Q: How does a small protein hold on to an exposed strand, where backbone groups need hydrogen-bond partners and the side chains mix greasy with charged? That is the problem posed by this site on the acyl-CoA thioesterase FadM from Inmirania thermothiophila.

The target sequence is: MEIVSRAPFRVRRRVGWGACDPAGIIYTPRGVEFAVEVLEAWWREVLEVPWPVLLDALQGGSPIVHLELDYRRPLRPEDELTMTLWLEAIGGASARYRVRGEVAGETAFECVLVAVSIDRARFRARRIPDALRARMERYRADCGTGNS

The starting minibinder, 67 residues long, is: MLPKYELEIIVRYENEDGDVLVPTIILSVFEQDIRRLKDKFREEFEEGYKKMGFSNIQVEFNVRPRR

The two are predicted to dock like this:
């Protein structure tokens, strides 16, 4: 994946033949994999908290408890897929993300992901730490300035 | 051609403390893929969560026309 914007966080990749069936249409769970990879990259690149650090050093986690993926157009081999991540809502312990995949300026899929901040030792919801919340709110503010 | 169905996947599993957890996934899907996707997700969730140490894993599927 190539990072092409940081606010909104936008990445580019090519859809490989291995992601598609013999008719040249993407296998639908691959869109979920793409969206989760963007979220992982966003944590690493924007929050500067890679998931291994969150799990091990910070004894936390951010499991996804709800995911919706809606294909609006087929994805095909050799498509240049651009994916953009927005942070739509921040709750006390939860965050709702949207990942939109586009090909040639047209929406191919929309994915909504809801993740919950947890204490890893007990696997229980906990409030998003203030430092992380501040970075999340800064990202939302940066996206609202038109830095797409 | 666009998918005309939604596949809702409801997973129930139990953590180390006995708490029941119920994540959900909703995908737009093609009708011809539904059987294959059910089989794939059942296998992946049952095996994946078991390897992570979770127990009492149950996978439920609901299929409906896409909104």
């Amino acid at each position: 994946m190539e990072i092409v914007s940081r606010a909104p966080f936008r990445v580019r990749r090519r859809v490989g033949w291995g992601a598609c069936d013999p008719a040249g249409i993407i296998y639908t769970p691959r869109g979920v994999e793409f969206a989760v990879e963007v979220l992982e990259a966003w944590w690493r690149e924007v929050l500067e908290v890679p998931w291994p650090v969150l799990l091990d050093a910070l004894q936390g986690g951010s499991p996804i408890v709800h995911l919706e993926l809606d294909y609006r157009r087929p994805l095909r081999p050799e498509d240049e897929l651009t994916m953009t991540l927005w942070l739509e809502a921040i709750g006390g312990a939860s965050a709702r993300y949207r990942v939109r995949g586009e090909v040639a300026g047209e929406t191919a899929f929309e994915c909504v992901l809801v993740a919950v901040s947890i204490d890893r030792a007990r696997f229980r919801a906990r409030r998003i730490p203030d430092a992380l919340r501040a970075r999340m709110e800064r990202y939302r503010a940066d996206c609202g300035t038109g830095n797409s | 051609m666009l998918p005309k169905y939604e596949l809702e996947i409801i997973v129930r599993y139990e953590n180390e403390d006995g708490d029941v957890l119920v994540p959900t996934i909703i995908l737009s899907v093609f009708e011809q893929d539904i059987r294959r996707l059910k089989d794939k997700f059942r296998e992946e969730f049952e095996e994946g969560y078991k390897k992570m140490g979770f127990s009492n894993i149950q996978v439920e599927f609901n299929v409906r026309p896409r909104r």

A: The binder lays its second strand along the target's V65 to Y71. Its first helix covers the target's Y27 and P29, and other side chains meet the target's loop at F123. All structures and effects described here come from prediction, with no binding measurements behind them. Each design is built on the current lead and compared with it.

Q: The binder's I26 pairs its backbone with the target's L67 and L69 and rests against E68. Would I26R be predicted to bind better or worse than the start?

A: Worse. The complex has no dependable modelled arrangement, so contacts cannot explain the decline. The start remains the current lead.

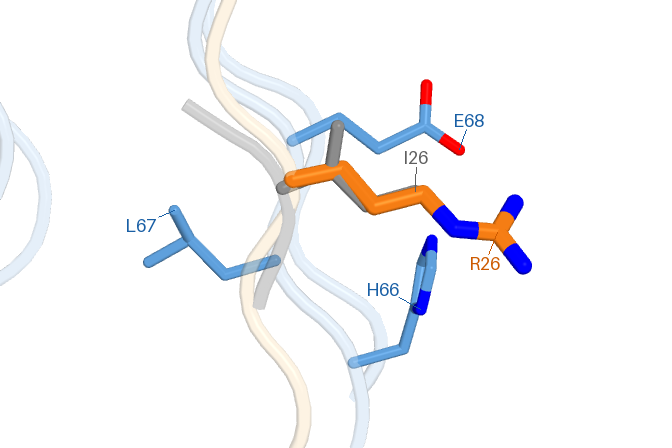
I26R beside the target's H66, L67 and E68, with the old side chain gray, the new one orange and target residues blue. In every panel, a dashed line is a polar contact in that particular model; the discussion ignores those that don't recur across predictions.

Q: The binder's T24 pairs with the target's V65 and L67 and hydrogen-bonds to H66, while its R36 lies against the target's Y27. Would T24M with R36I strengthen the modelled grip?

A: No, it weakens, and the binder's placement is uncertain. Both mutations remove polar groups, but either could be responsible.

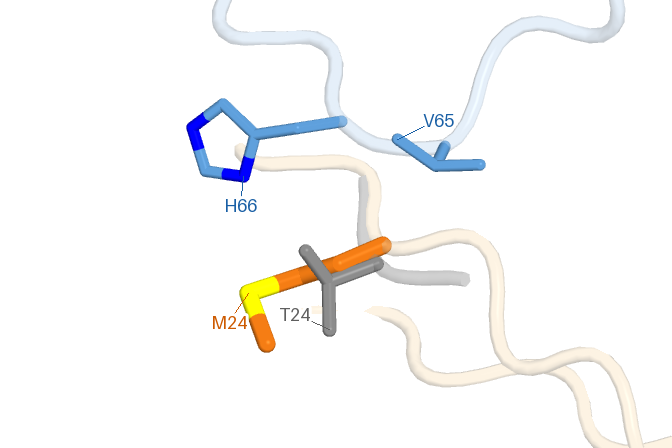
T24M near the target's V65 and H66.

Q: In the helix, the binder's K40 leans on the target's Y27 and P29. Does predicted binding get worse or better with K40E?

A: Much better, most likely, and K40E enters the current lead. E40 hydrogen-bonds to the target's Y27 and still packs against it. The binder's R36 now bonds to that tyrosine too, while its M1 and L27 reach the target's I25 and T28 respectively. A carboxylate suits a tyrosine hydroxyl, and it may also steady R36, a helical turn away.

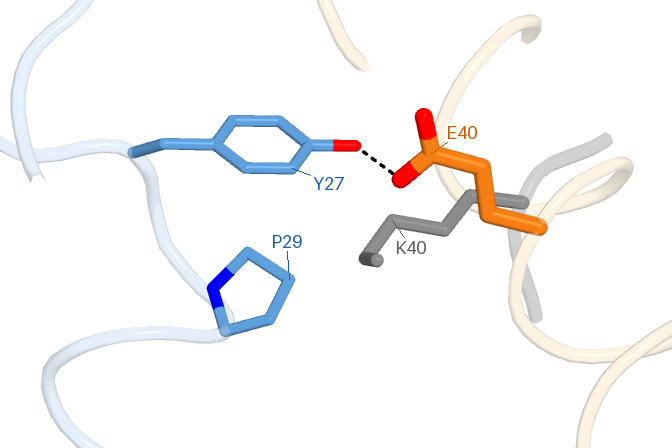
K40E with the target's Y27 and P29.

Q: The binder's L2 touches the target's R72 and R73. Its S28 pairs with the target's L69 and hydrogen-bonds to D70 and the backbone of Y71. Should I expect L2F with S28A to boost binding?

A: No, expect a steep decline, with no reliable placement. Losing the serine hydroxyl is a plausible cause, though the bulkier residue at position 2 could also matter.

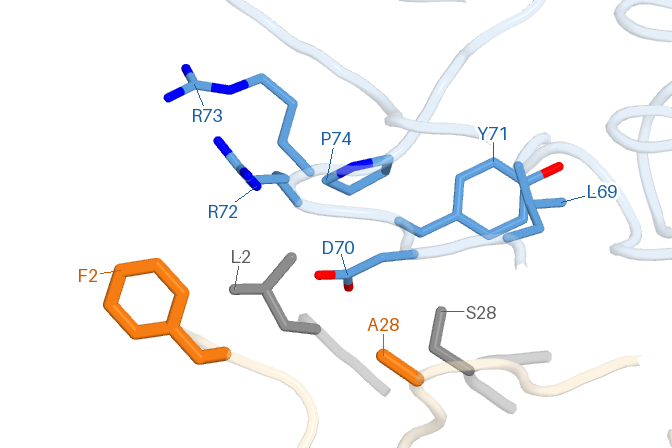
S28A and L2F along the target's L69 to P74.

Q: The binder's N15 hydrogen-bonds to the backbone of the target's F123, and its L2 still meets the target's R72 and R73. Would L2Y with N15E count as affinity-maturing?

A: No, predicted affinity erodes sharply, and the complex is poorly defined. Glutamate lacks asparagine's hydrogen-bond donor, but that loss cannot be separated from the effect of the tyrosine.

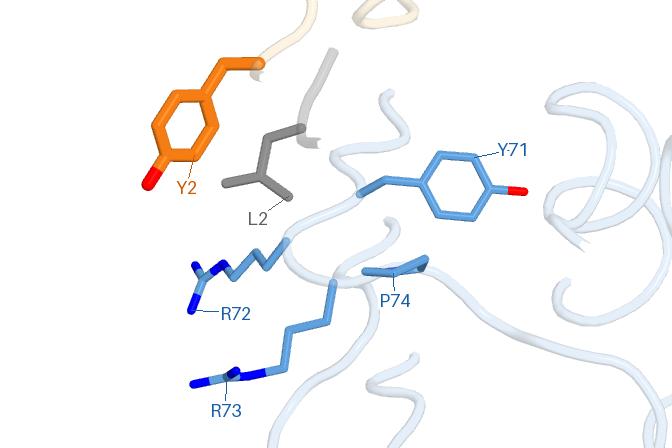
L2Y beside the target's Y71, R72, R73 and P74.

Q: The binder's S28 and R66 both bond to the backbone of the target's Y71. R66 also forms a salt bridge with the target's D70, despite the like charge of R72 nearby. Would S28Y with R66W bind better or worse than the current lead?

A: Far worse in the prediction, which yields no trustworthy arrangement. The large rings may crowd this polar spot, and the charge pairing with the target's D70 is no longer possible.

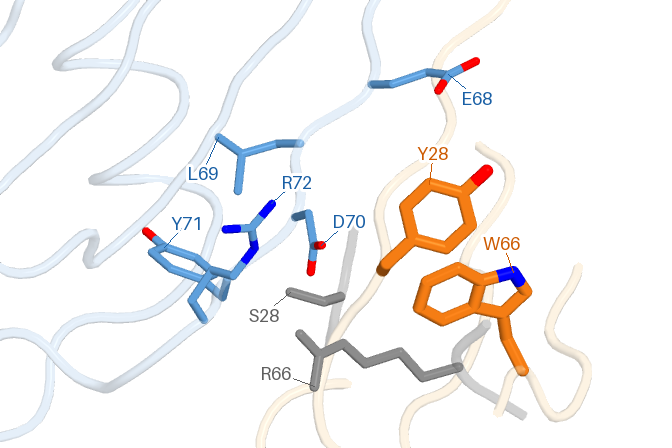
S28Y and R66W along the target's E68 to R72.

Q: The binder's P23 sits against the target's V65. Would P23K strengthen the grip?

A: Yes, the modelled grip strengthens, and P23K joins the current lead. Lysine keeps that contact and hydrogen-bonds to the backbone of the target's I64. The binder's N15 also gains a bond to the target's R122 backbone, although its M1 leaves the target's I25. Proline cannot donate a hydrogen bond, so supplying a donor probably helps.

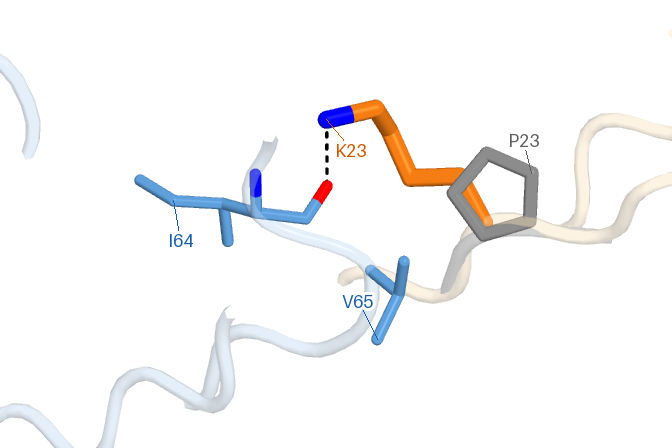
P23K next to the target's I64 and V65.

Q: The binder's I26 still rests on the target's E68, and its V29 only grazes the target's T28. Does binding get worse or better with I26R and V29L together?

A: Most likely neither, in the prediction, so neither is kept. R26 preserves the strand pairing and forms a salt bridge with the target's E68, while L29 packs against the target's T28. Lost contacts at the target's Y71 and R73 may offset these gains. Arginine can evidently fit here, though whether V29L or the improved lead permits it is unclear.

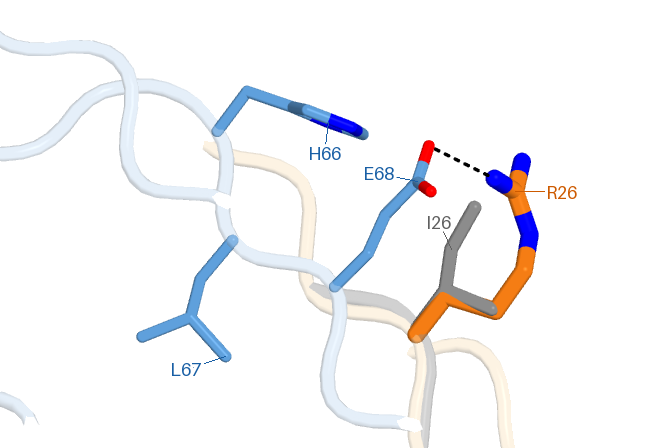
I26R against the target's H66, L67 and E68.

Q: The binder's E16 brushes the target's A121, and its L21 lies on the target's F123. Should I expect E16K with L21H to boost binding?

A: Yes, the prediction points to a boost, and both enter the current lead. K16 hydrogen-bonds to the backbone of the target's A121. H21 bonds to the backbone of the target's F123 while keeping contact with that residue, and the binder's N15 and D17 settle against this loop. Its exposed backbone seems to reward polar partners, though the two mutations' shares are unknown.

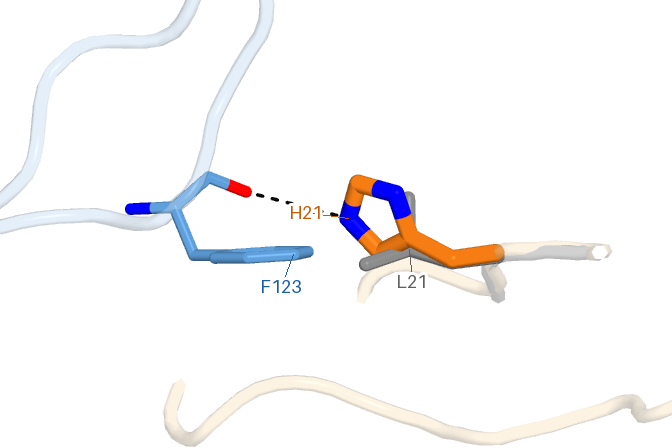
L21H at the target's F123.

Q: Would I26T be affinity-maturing, given the isoleucine's strand pairing and its contact with the target's E68?

A: No, predicted affinity erodes. Threonine retains both, so the local contacts offer little explanation. Farther away, the binder's R36 loses its bond to the target's Y27 and its D17 stops packing against the target's R124, though other contacts appear.

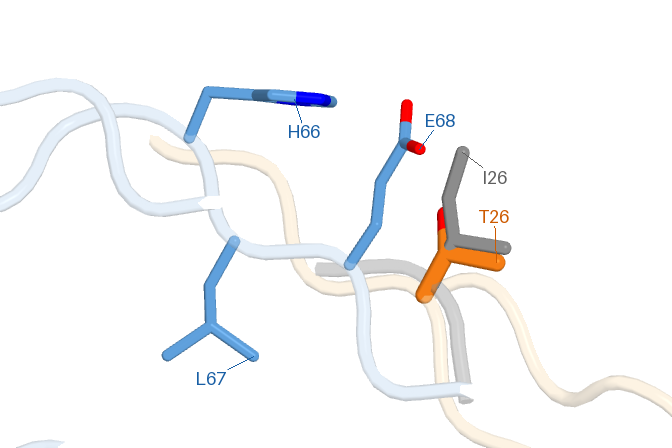
I26T by the target's H66, L67 and E68.

Q: The binder's S28 now bonds to the backbones of the target's L69 and Y71. Would S28P be predicted to bind better or worse?

A: Much worse, with no convincing placement. Proline has neither a backbone NH nor a hydroxyl, so it probably disrupts this end of the strand pairing.

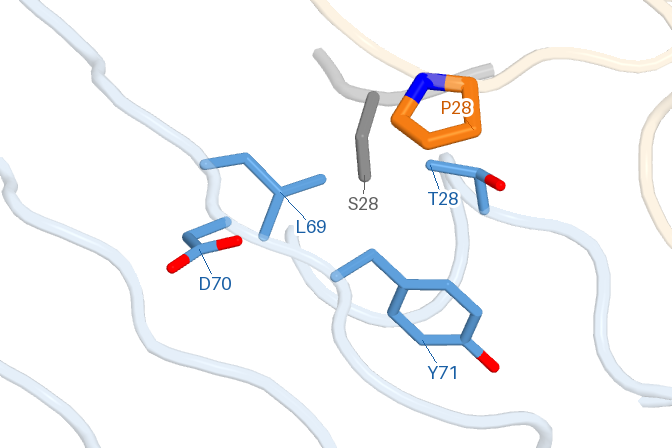
S28P near the target's T28, L69, D70 and Y71.

Q: The binder's E40 both packs against and hydrogen-bonds to the target's Y27. Would E40P strengthen the modelled grip?

A: No, it weakens. Proline makes no lasting target contact, and the binder's R36 loses its bond to the tyrosine as well. The missing carboxylate could explain both, and proline may also distort the helix.

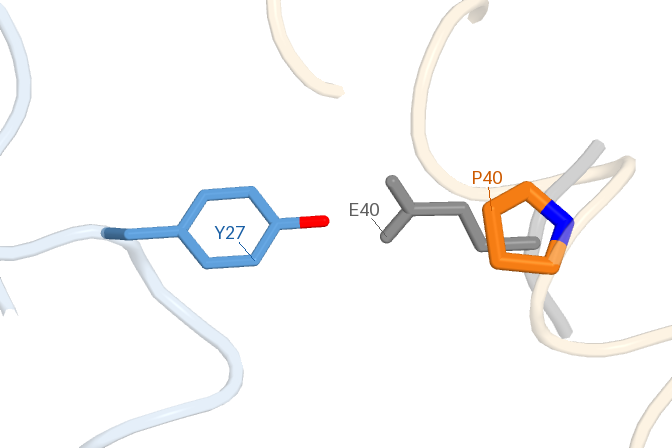
E40P opposite the target's Y27.

Q: Does predicted binding get worse or better with S28D, replacing the serine that bonds to the target's L69 and Y71?

A: Far worse, most likely, and the binder finds no well-defined position. Aspartate cannot donate a hydrogen bond as the hydroxyl does, and the target's D70 may repel it. Every replacement so far is consistent with a need for a small donor here.

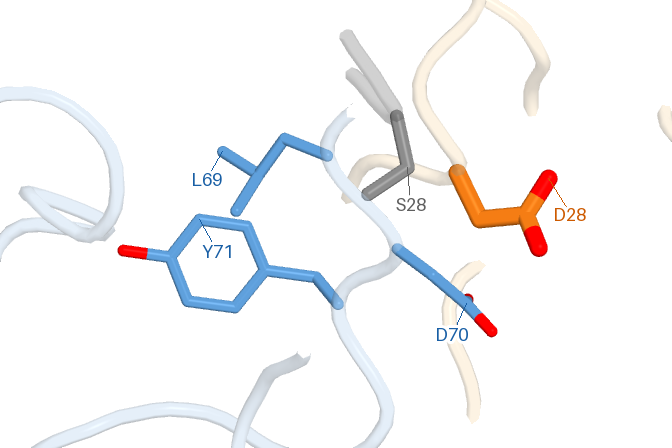
S28D facing the target's L69, D70 and Y71.

Q: The binder's K23 bonds to the target's I64 backbone and touches V65, while its R36 bonds to the target's Y27. Should I expect a boost from K23F with R36N?

A: No, expect a decline. F23 spreads over the target's I64, V65 and H66 but makes no hydrogen bond, and the shorter N36 scarcely reaches the target's Y27. The extra greasy contact apparently fails to repay the lost polar ones, though the blame cannot be divided.

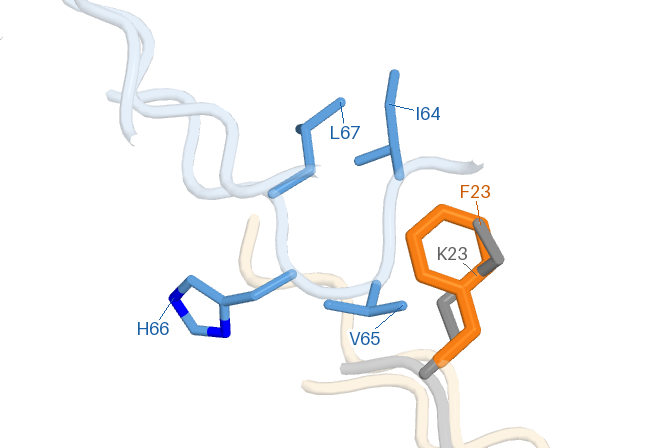
K23F over the target's I64, V65, H66 and L67.

Q: Would E40V, in place of the glutamate bonded to the target's Y27, be affinity-maturing?

A: No, computed affinity erodes. Valine hardly meets the tyrosine, and the binder's R36 again loses its bond there. With proline faring similarly, the glutamate's reach and polarity look like what matters.

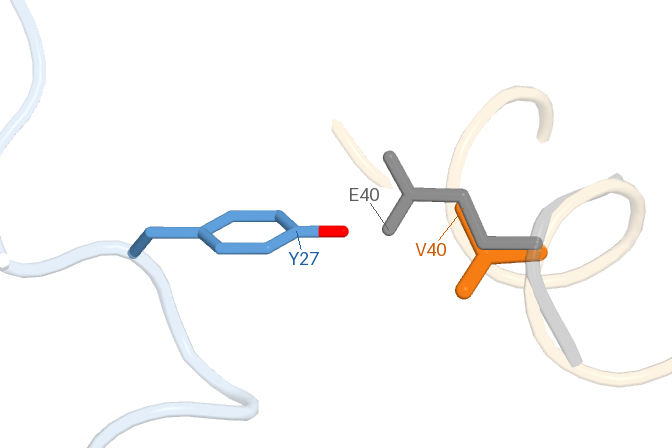
E40V beside the target's Y27.

Q: The binder's Y13, on its first strand, packs against the target's F123. Would Y13S bind better or worse than the current lead?

A: Worse, as modelled. Serine holds no steady contact, and the binder's N15 also lets go of the target's F123. The tyrosine ring probably helps seat that loop for the neighboring hydrogen bonds.

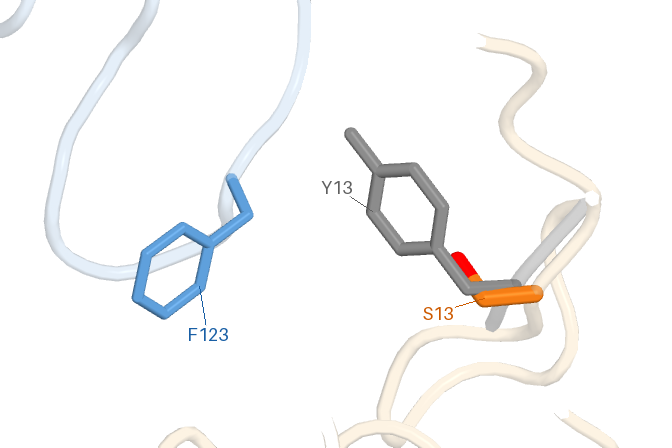
Y13S near the target's F123.

Q: The binder's H21 touches the target's F123 and bonds to its backbone. The binder's T24 pairs with the target's V65 and L67 and lies against H66. Would H21I with T24L strengthen the grip?

A: No, the predicted grip weakens greatly. The packing and strand pairing at these positions survive, but the histidine's hydrogen bond goes, as does the packing of the binder's N15 on the target's F123. Leucine also favors strands less than threonine does. These modest changes only partly explain so large a drop.

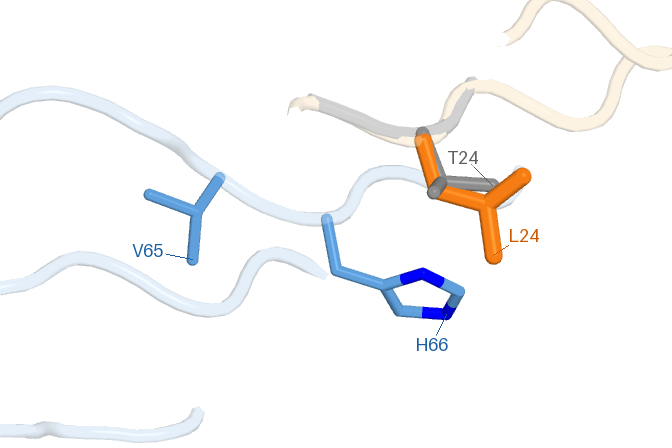
T24L next to the target's V65 and H66.

Q: The binder's D33, in the helix, makes only glancing contact with the target's Y27. Does predicted binding get worse or better with D33P?

A: Most likely neither, and the current lead stays. Proline has no steady target contact. The binder's R36 leaves the target's Y27, but its F30 gains the target's Y71 and P74, and its L27 gains the target's V32. These shifts may cancel, suggesting that the R36 contact is replaceable.

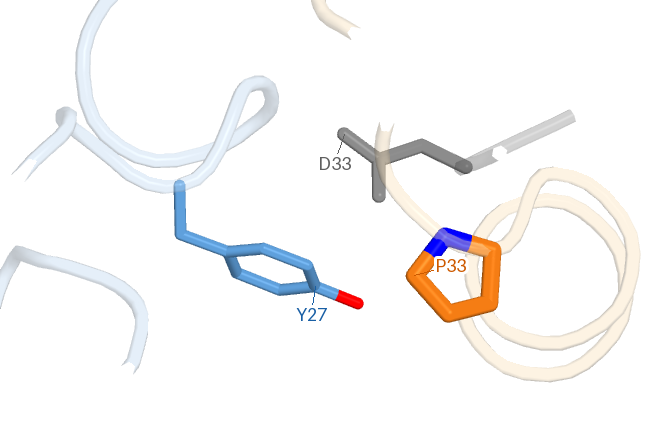
D33P close to the target's Y27.

Q: The binder's D17 forms salt bridges with the target's R122 and R124, and its E40 bonds to the target's Y27. Should I expect D17R with E40R to boost binding?

A: No, expect a decline. R17 touches the target's R122 but sets a positive charge beside both arginines. R40 still bonds to the target's Y27, yet no longer packs against it, and the binder's R36 loses its bond there. Repulsion is a reasonable suspect, although either mutation could contribute.

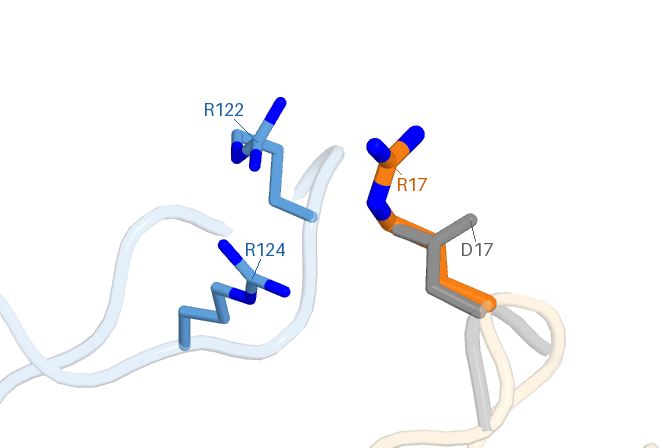
D17R facing the target's R122 and R124.

Q: Which design comes out best overall?

A: The one carrying K40E, P23K, E16K and L21H. It is predicted to bind far better than the start, with a confidently modelled interface.

Its sequence is: MLPKYELEIIVRYENKDGDVHVKTIILSVFEQDIRRLKDEFREEFEEGYKKMGFSNIQVEFNVRPRR

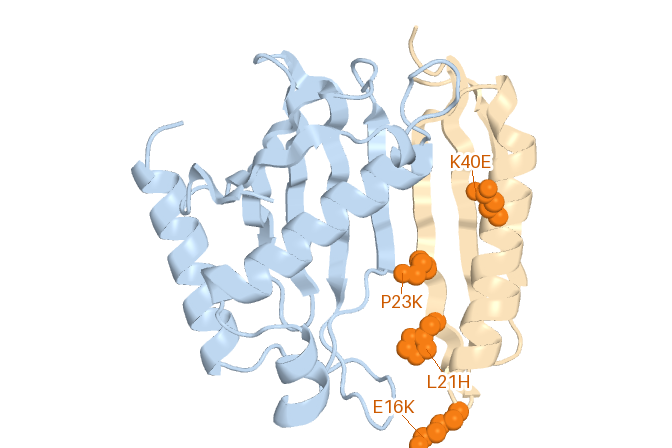
The whole final complex, with the target pale blue, the binder pale orange and side chains that differ from the start as orange spheres.

Q: What does this target want from a binder?

A: The predictions favor a strand paired with the target's V65, L67 and L69 through binder positions 24, 26 and 28. Threonine serves at 24, isoleucine beats threonine at 26, and 28 appears to need serine's small hydroxyl. Lysine at 23 adds a bond to the target's I64 backbone.

At the target's Y27, they favor glutamate at binder position 40, the largest single gain, alongside R36 and the hydrophobic L37 and F41, which cover the target's P29. At the target's loop from A121 to R124, they favor an aromatic ring at 13, hydrogen-bonding side chains at 15, 16 and 21, and acids at 17 and 19 facing the arginines. The binder's L2 and R66 look worth keeping, though the evidence there, as at 15, 16, 17, 21 and 24, comes only from paired mutations.

The predictions argue against proline or aspartate at 28, proline or valine at 40, and shrinking the ring at 13. More tentatively, they discourage positive charge at 17 and trading hydrogen-bonding side chains for purely greasy ones.